Scientist: The target is the DNA recombination and repair protein Rad51-like C-terminal domain-containing protein from Prosthecobacter sp.
Target sequence: MVPGRLVEIVGLATSLVIQQFLHGQKAALIDGADAFEPASLNAADLLRLLWIRCSKASEAIRAADLLLRDGNLPIVLIDLRLLPQRELFALPSSVWHRLRMLAERGGAAVAVFSPCKIVACAAQRWMSDGRHSPASIGLAA
Starting binder: MSADEKLVENLRKEFGGEVEITPFWDFPSYSKDLEEQKKEVEKKLEATEKKYEEAKKKGASEKELKWLESEIESKKALIKALERDIEEERRRQ

The predicted pose of the binder on its target:
């Protein structure tokens, strides 16, 4: 994860992919589909995790905005993979530009997990085909 | 009040219960009972296996089937890891 950058990871990856983004740092996970299994992380990583479970795209965006304006967490993970795609497509592009700006100003590393391309302004985008282990997605350190 | 506590308070004010918030300090309760964690993952594995079989019968796309297979493999690996942790915990008693 690169501080101050917003990246998009496209595809239906397994829950284990999220642990690869934590890097022993404090993080928030905005979980849009209850896809996260706490048992998948060791105790140290769990103590560094703020877990927010939501069911609407608007809730995920509001949470991300608040977290990035707060600025205390170095990592913000936004899992939109199982949210209704109609809600995701209804989000104006200005939402993503604002989140990118907040990440750049505050120095947070942001990853958006999406079912399809929705973050046009992402600094980097990876495509997950779901055929291989999460390590094969090519995530930057 | 710490910065983390203030952040969680602000989240609760913003959402008022619309979302479920599990703050950093609540996670020790999730890791206390490894047997319960294993049982929960086993239940989810069984449900995922049923979804896979149903999707296969309905002629679901290869992409969907591969995602379900990956979820099944991940849950099986997690169960094995929990089994090892449970055995180690018992030896320390």
């Amino acid at each position: 994860m690169v501080p101050g950058r917003l990246v998009e990871i496209v595809g239906l990856a397994t829950s284990l992919v999220i642990q690869q983004f934590l890097h022993g740092q404090k993080a928030a996970l905005i979980d849009g589909a209850d896809a996260f299994e706490p048992a998948s992380l060791n105790a140290a990583d769990l103590l560094r995790l703020l877990w927010i479970r939501c069911s609407k795209a608007s809730e995920a965006i509001r949470a991300a905005d608040l977290l990035l304006r707060d600025g205390n967490l170095p990592i913000v993970l936004i899992d939109l993979r199982l949210l209704p795609q109609r809600e995701l497509f209804a989000l104006p592009s200005s939402v993503w530009h604002r989140l990118r700006m907040l990440a750049e100003r505050g120095g947070a590393a942001v990853a958006v997990f999406s079912p399809c391309k929705i973050v046009a302004c992402a600094a980097q985008r990876w495509m997950s085909d779901g055929r291989h282990s999460p390590a094969s997605i090519g995530l930057a350190a | 009040m710490s910065a983390d506590e203030k952040l969680v308070e602000n989240l609760r004010k913003e959402f008022g219960g619309e979302v479920e918030i599990t703050p950093f300090w609540d996670f020790p309760s999730y890791s206390k009972d490894l047997e319960e964690q294993k049982k929960e993952v086993e239940k989810k594995l069984e449900a995922t296996e049923k979804k896979y079989e149903e999707a296969k019968k309905k002629g679901a796309s290869e992409k969907e089937l591969k995602w379900l297979e990956s979820e099944i493999e991940s849950k099986k690996a997690l169960i094995k890891a929990l089994e090892r942790d449970i055995e180690e915990e018992r030896r320390r008693q």
Every structure and every binding outcome we discuss is computed by a structure prediction model; no assay has measured any of it. In the first trial, the changes to the starting binder are E14F and V19A. Hypothetically, would they make it worse at binding the target, or better?

Colleague: Much worse, by the prediction. The starting binder stays the incumbent. Its Glu14, on the first helix, forms a salt bridge with the target's Arg62 and packs against Leu66, while its backbone hydrogen-bonds to Arg62. Val19, in the loop after that helix, rests on target residues Ile52, Cys54 and Glu59. The variant has no reliable predicted placement, so its new contacts can't be read. One likely factor is that phenylalanine has no charge to offer Arg62, but the two changes can't be separated.

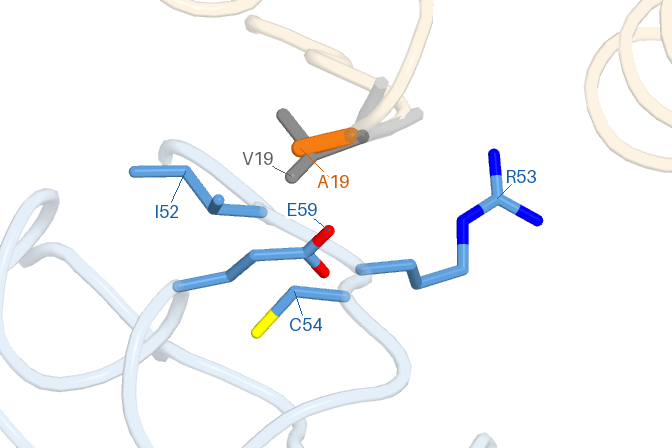
Close-up of V19A, with the old side chain gray, the new one orange and the target's Ile52, Arg53, Cys54 and Glu59 blue. Throughout, dashed lines are the polar contacts of just the one model drawn; the text follows the consensus of the predictions, so the two can differ.

Scientist: Next come A3P, T22N and A81I together. True or false: this variant is predicted to outperform the incumbent.

Colleague: False; it is predicted to underperform. Residue 3, near the start of the first helix, sits at the fringe of target Asn72 before and after. On the binder's strand, Asn22 keeps the backbone pairing with target Trp51 but no longer reaches Arg53. Ile81, on the last helix, gains Pro38, Ala39, Ala43 and Leu46, where alanine had no steady contact. The whole pose shifts, though, and Glu18 loses its salt bridge with Arg62. The contacts don't show which change is to blame.

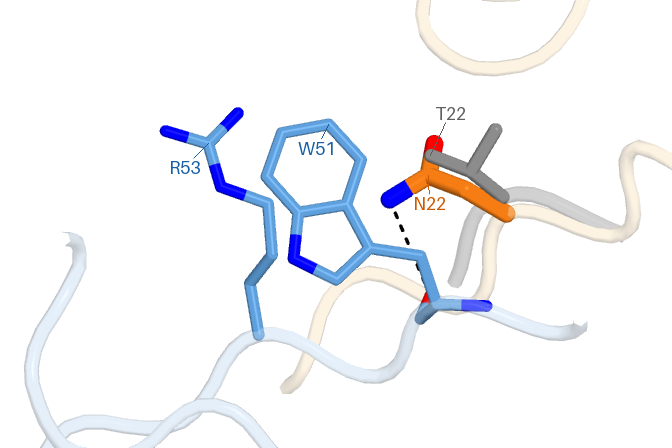
Close-up of T22N beside the target's Trp51 and Arg53.

Scientist: The third trial goes back to the incumbent and makes E18D, V19I, F27L and E71D. Would one anticipate this variant to bind the target less well?

Colleague: Yes, it is predicted to bind far less well, and the incumbent stays. In the incumbent, Glu18 pairs with the target's Arg62 despite lying near the like-charged Glu59. Phe27, in a loop, covers Pro38, Leu46, Leu49 and Trp51, and Glu71, on the last helix, only grazes Ala13, Thr14 and Ser15. Again the variant has no dependable modelled pose. With four changes at once, no single cause can be named.

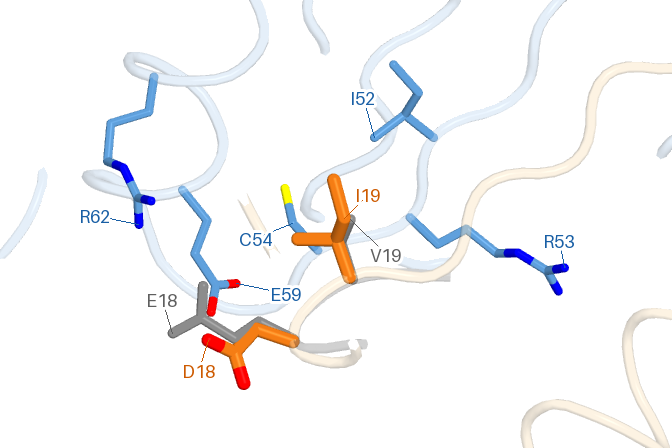
Close-up of V19I and E18D, with the target's Ile52, Arg53, Cys54, Glu59 and Arg62.

Scientist: Claim: with F27Y, Y30S and W67V, the variant is a better predicted binder than the incumbent. Agree or disagree?

Colleague: Disagree; the prediction puts them about equal, so the incumbent stays. Tyr27 drops to a marginal touch on target Leu47. Ser30 loses what Tyr30 had in the same loop region: packing on Pro38 and Trp51 and a hydrogen bond to Arg53. Val67, on the last helix, gives up Ala13. As the pose shifts, the binder's Phe24 picks up Pro38, Leu46 and a backbone pairing with Leu49, which may offset those losses.

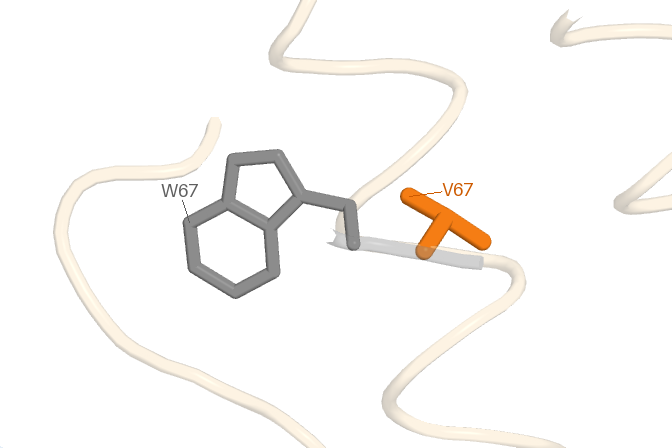
Close-up of W67V, with the old binder laid onto the new pose; no target residue is close enough to be drawn.

Scientist: W67V returns, this time with L7I. In what direction, if any, would the pair move predicted binding?

Colleague: Upward, so this variant becomes the incumbent. Ile7, on the first helix, still packs on the target's Leu67 and Asp70 and adds Leu66, but leaves Leu50 and Leu73. Val67 now packs on Arg81 and Pro115, and its backbone hydrogen-bonds to Arg81. Two salt bridges also appear, binder Lys44 with target Asp34 and binder Glu71 with target Arg81. These opposite-charge pairs may help, though the gain belongs to the pair of changes.

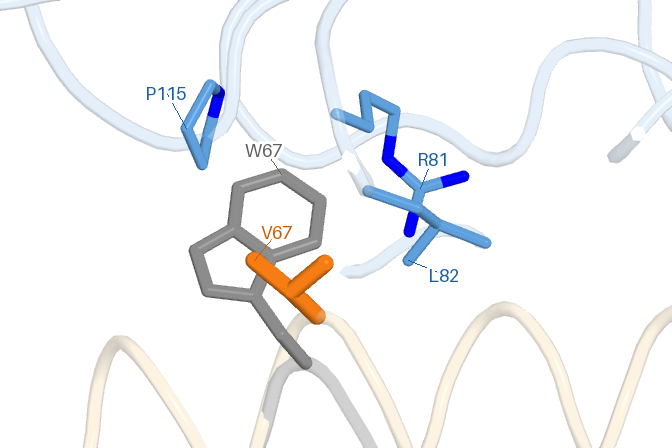
Close-up of W67V, with the old binder laid onto the new pose and the target's Arg81, Leu82 and Pro115 drawn.

Scientist: On top of that, A3P, E20Q and L68Y. Hypothetically, does the binder get worse or better?

Colleague: Better, by the prediction, and all three changes carry forward. Gln20, on the strand, keeps the backbone pairing and packing with target Arg53 and swaps a salt bridge for a side-chain hydrogen bond. Tyr68, on the last helix, packs on the target's Leu82, which Leu68 hardly met. Pro3 stays at the edge of Asn72. The larger aromatic ring may explain the new Leu82 contact, but the trial doesn't isolate its value.

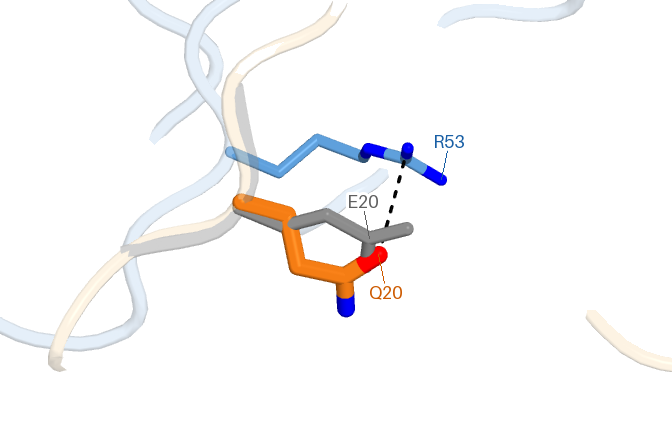
Close-up of E20Q facing the target's Arg53.

Scientist: True or false: adding F27V, K44R and E71Y gives a variant predicted to outperform the incumbent.

Colleague: False; it is predicted to do worse. The incumbent stays. Val27 keeps only Leu46 of the target residues Phe27 covers, plausibly because it is smaller. Arg44, on the second helix, trades a salt bridge with Asp34 for one with Glu37. Tyr71 gains plenty, packing on Ala33, Ala35, Arg81 and Leu82 and hydrogen-bonding to Asp79 and Arg81, but the salt bridge from Glu71 to Arg81 is gone. More contacts at one position don't guarantee a better prediction.

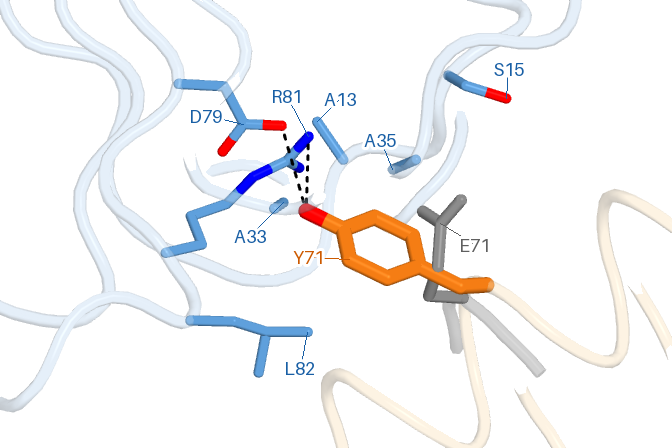
Close-up of E71Y, with the target's Ala13, Ser15, Ala33, Ala35, Asp79, Arg81 and Leu82.

Scientist: Now D4H, P28G and A81I. Would one anticipate this variant to bind less well than the incumbent?

Colleague: No; comparable binding is anticipated, and the incumbent stays. His4, on the first helix, replaces a salt bridge to target Lys26 with a hydrogen bond and packing. Gly28, in the loop, has no side chain to lay on Leu47. Ile81 gains Pro38, Ala39, Asn42 and Ala43. The pose moves as well, and gains and losses may roughly cancel.

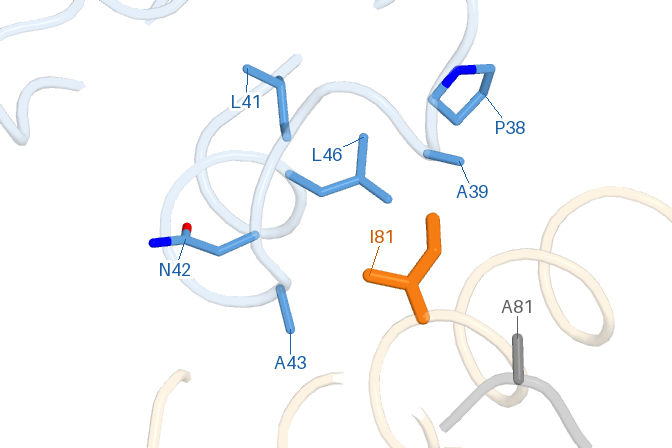
Close-up of A81I, with the old binder laid onto the new pose and the target's Pro38, Ala39, Leu41, Asn42, Ala43 and Leu46.

Scientist: Claim: T22N, F27L, Y30E and A81I together make a better predicted binder. Agree or disagree?

Colleague: Agree; it is predicted to bind better and becomes the incumbent. Asn22 keeps the backbone pairing with target Trp51 and the hydrogen bond to Arg53. Leu27 and Glu30 have no steady contact here, although Phe27 and Tyr30 did. Ile81 again covers Pro38, Ala39, Asn42 and Ala43, contacts that a larger greasy side chain plausibly allows. The four changes share the credit.

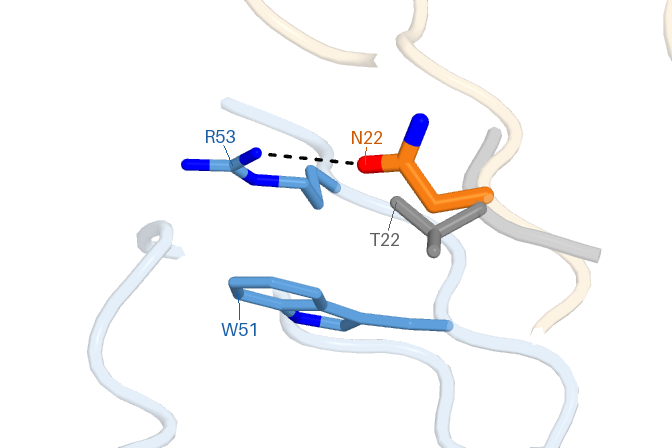
Close-up of T22N beside the target's Trp51 and Arg53.

Scientist: From this new incumbent, E14Q, L78D and I81L. Which way does predicted binding move, if at all?

Colleague: Sharply downward, so none is kept. Gln14 retains its backbone hydrogen bond to target Arg62 and the packing on Leu66, but not the salt bridge. Leu78, on the last helix, packs on Leu46 and Leu47; Asp78 leaves both and only skirts Glu37 and Ser40. Leu81 loses every steady contact Ile81 has. A charged aspartate probably suits that greasy patch poorly, though the changes came together.

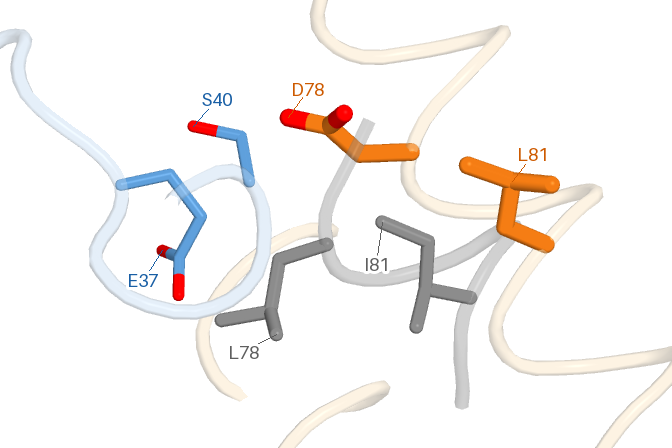
Close-up of I81L and L78D, with the old binder laid onto the new pose and the target's Glu37 and Ser40.

Scientist: Hypothetically, would E14L, Q20L, F24W and W25M make the incumbent worse or better?

Colleague: Far worse, by the prediction, so the incumbent stays. Leu14 still packs on target Arg62 and Leu66 but has no charge for a salt bridge. Leu20 keeps its pairing and packing with Arg53. In the loop after the strand, Trp24 takes over Lys26, Leu50 and Leu73, which Trp25 covers in the incumbent, while Met25 meets only Leu47. The loop's contacts are rearranged, and the trial can't say which change costs most.

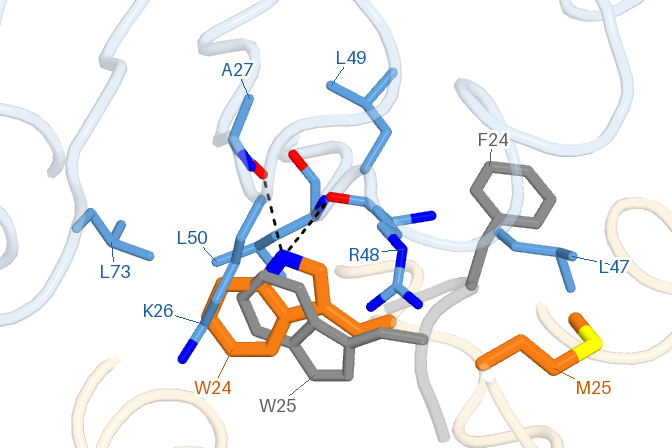
Close-up of F24W and W25M, with the target's Lys26, Ala27, Leu47, Arg48, Leu49, Leu50 and Leu73.

Scientist: Next, I7L, which restores the original leucine, with P28G and S29D. True or false: the variant is predicted to outperform the incumbent.

Colleague: True; it is predicted to outperform it, and it becomes the incumbent. In the current pose Ile7 packs only on target Asp70, whereas Leu7 also reaches Leu67 and Leu73. Gly28 nearly gives up Leu47, and residue 29 has no steady contact either way. Leucine's fuller packing is a plausible contributor, but not a proven one.

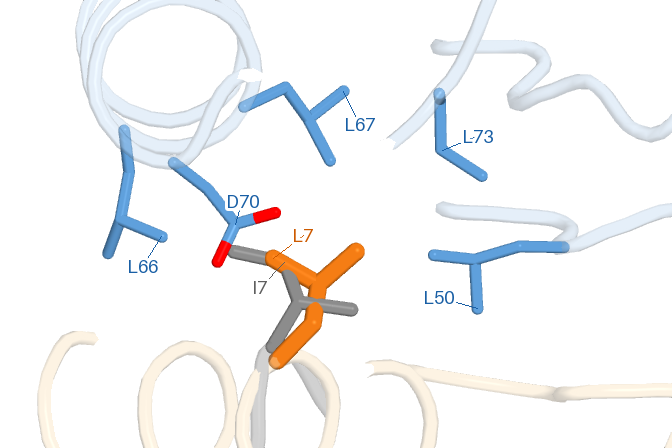
Close-up of I7L, with the target's Leu50, Leu66, Leu67, Asp70 and Leu73.

Scientist: Then W25F and E30L. Would one anticipate this pair to bind less well than the incumbent?

Colleague: Yes, it is predicted to bind much less well, so the incumbent stays. Phe25 still packs on target Leu49, Leu50 and Leu73, but loses Lys26 and gains Arg48. By now Glu30 does have a role, a salt bridge with Arg48 plus packing on Leu47. Leu30 keeps the packing and adds Ala44, but an uncharged side chain can't hold the salt bridge, which may be part of the cost.

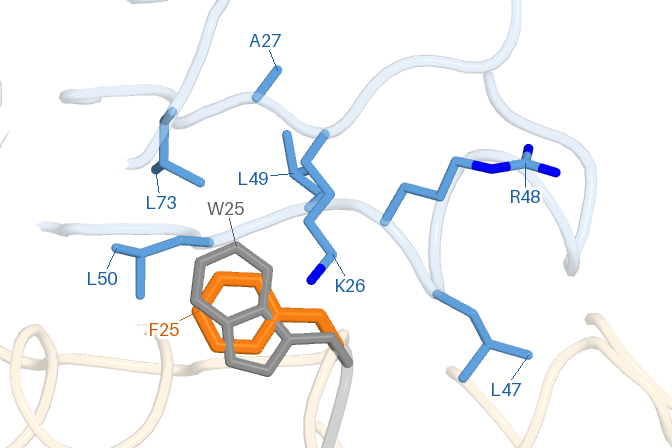
Close-up of W25F, with the target's Lys26, Ala27, Leu47, Arg48, Leu49, Leu50 and Leu73.

Scientist: Claim: I21L, N22Y and S70T improve predicted binding. Agree or disagree?

Colleague: Disagree; the variant is predicted to bind worse, and the incumbent stays. Leu21, on the strand, still packs on target Ile52. Tyr22 keeps the Trp51 pairing and adds packing and a hydrogen bond at Arg53. Thr70, on the last helix, loses Ser70's hydrogen bond to Arg53, and binder Ala77 leaves Pro38. The contacts are mixed and don't clearly explain the result.

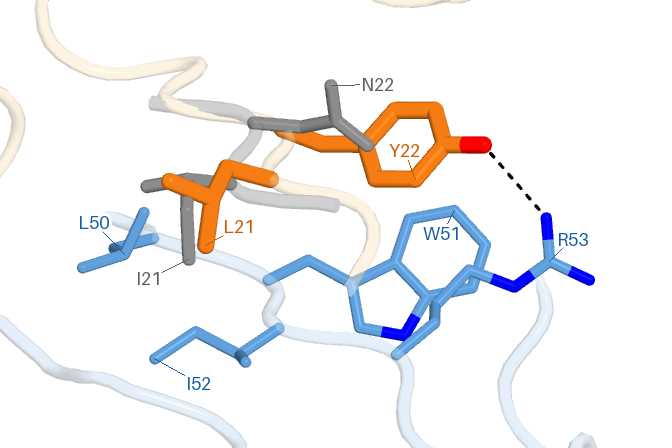
Close-up of N22Y and I21L, with the target's Leu50, Trp51, Ile52 and Arg53.

Scientist: In what direction would P3T, E14W and A77V move it?

Colleague: Downward, by the prediction, so these changes are dropped. Thr3 remains peripheral, and Val77 packs on target Pro38 just as Ala77 does. Trp14 lies on Arg62 and Leu66, but both the salt bridge and the backbone hydrogen bond to Arg62 vanish. The lost charge is a reasonable suspect.

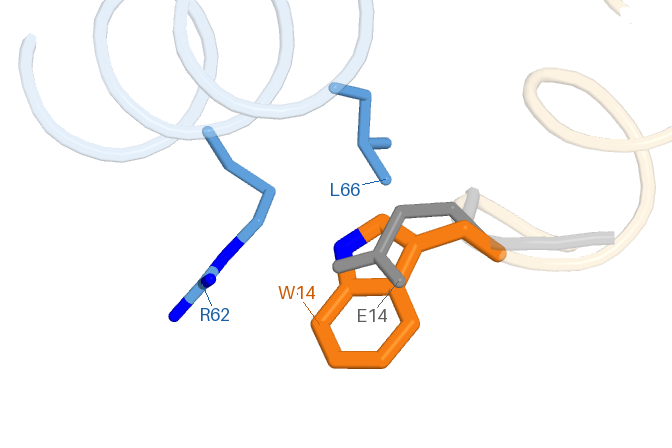
Close-up of E14W, with the target's Arg62 and Leu66.

Scientist: Hypothetically, N22S with R84D: worse or better?

Colleague: Far worse, by the prediction; the incumbent holds. Ser22 keeps the pairing with target Trp51 and even gains a hydrogen bond to Arg53. Arg84, near the end of the last helix, hydrogen-bonds through its side chain to the backbone of Ala39 and Leu41; the shorter Asp84 has no steady contact. That loss may matter, but the trial doesn't isolate it.

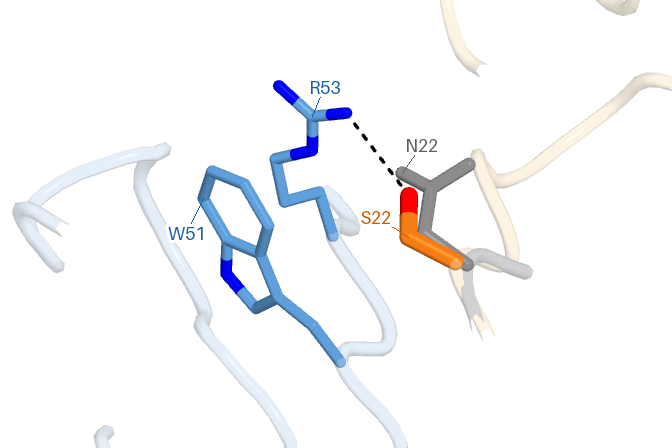
Close-up of N22S beside the target's Trp51 and Arg53.

Scientist: True or false: L7Q, Q20M, N22D and D85Y together are predicted to beat the incumbent.

Colleague: False; the variant is predicted to fall far short. Gln7 holds its packing and adds hydrogen bonds to target Asp70 and Asn72. Met20 keeps its backbone pairing and packing with Arg53, and Asp22 gains a salt bridge there. Tyr85, at the end of the last helix, leaves Asn42 and the backbone of Ala43 for the backbone of Leu41. Polar Gln7 may sit less comfortably against Leu67 and Leu73, but the contacts don't settle it.

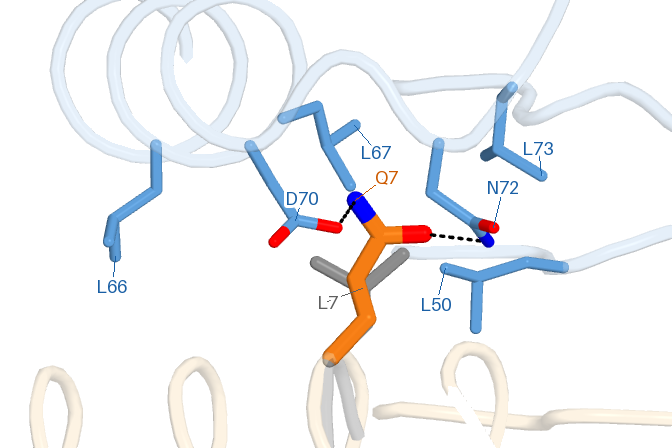
Close-up of L7Q, with the target's Leu50, Leu66, Leu67, Asp70, Asn72 and Leu73.

Scientist: Which design stands at the end?

Colleague: The one from the trial with I7L, P28G and S29D. It is predicted to be far better than the starting binder.
Final binder: MSPDEKLVENLRKEFGGEVQINPFWDLGDESKDLEEQKKEVEKKLEATEKKYEEAKKKGASEKELKVYESEIESKKALIKILERDIEEERRRQ

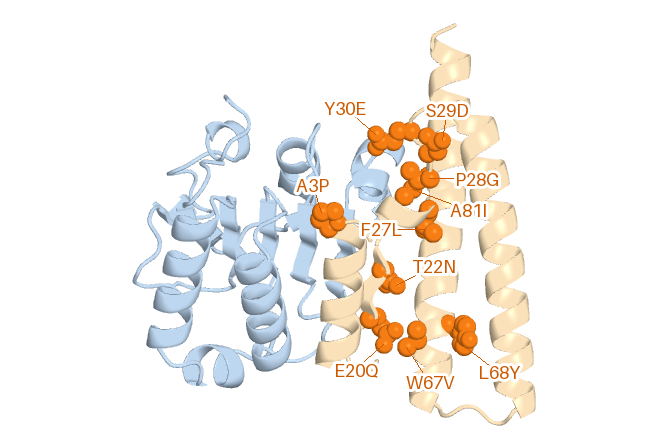
The whole final complex, with the target pale blue, the binder pale orange and the side chains that differ from the start shown as orange spheres.

Scientist: So what does this target want from a binder?

Colleague: The predictions favor an acid at position 14, facing target Arg62: phenylalanine, glutamine, leucine and tryptophan all appear in losing variants, always with other changes. They favor a greasy residue at 7, against Leu67 and Leu73. Leucine and isoleucine both feature in gains, glutamine in a large loss.

The strand should keep its backbone pairing with Trp51 and Arg53. Gln20 and Asn22 both sit in winning combinations, though T22N also appears in a losing one. Pairing alone isn't enough, since several losing variants keep it. Next to it, Phe24 and Trp25 cover the stretch from Leu46 to Trp51, and the trials that alter them fare far worse.

On the last helix, Leu78 and Ile81 suit the greasy patch around Pro38, Ala43 and Leu47, although A81I has mixed results across its trials. Arg84 and Asp85 hold nearby backbone. Glu30 can pair with Arg48. Positions 27 and 28 look more forgiving: their contacts fade in designs that still improve.

What to avoid, tentatively, is an uncharged residue facing Arg62, a charge at position 78, or a redesigned 24–25 loop. Most of these changes were tested in company, so each lesson is a lead, not a rule.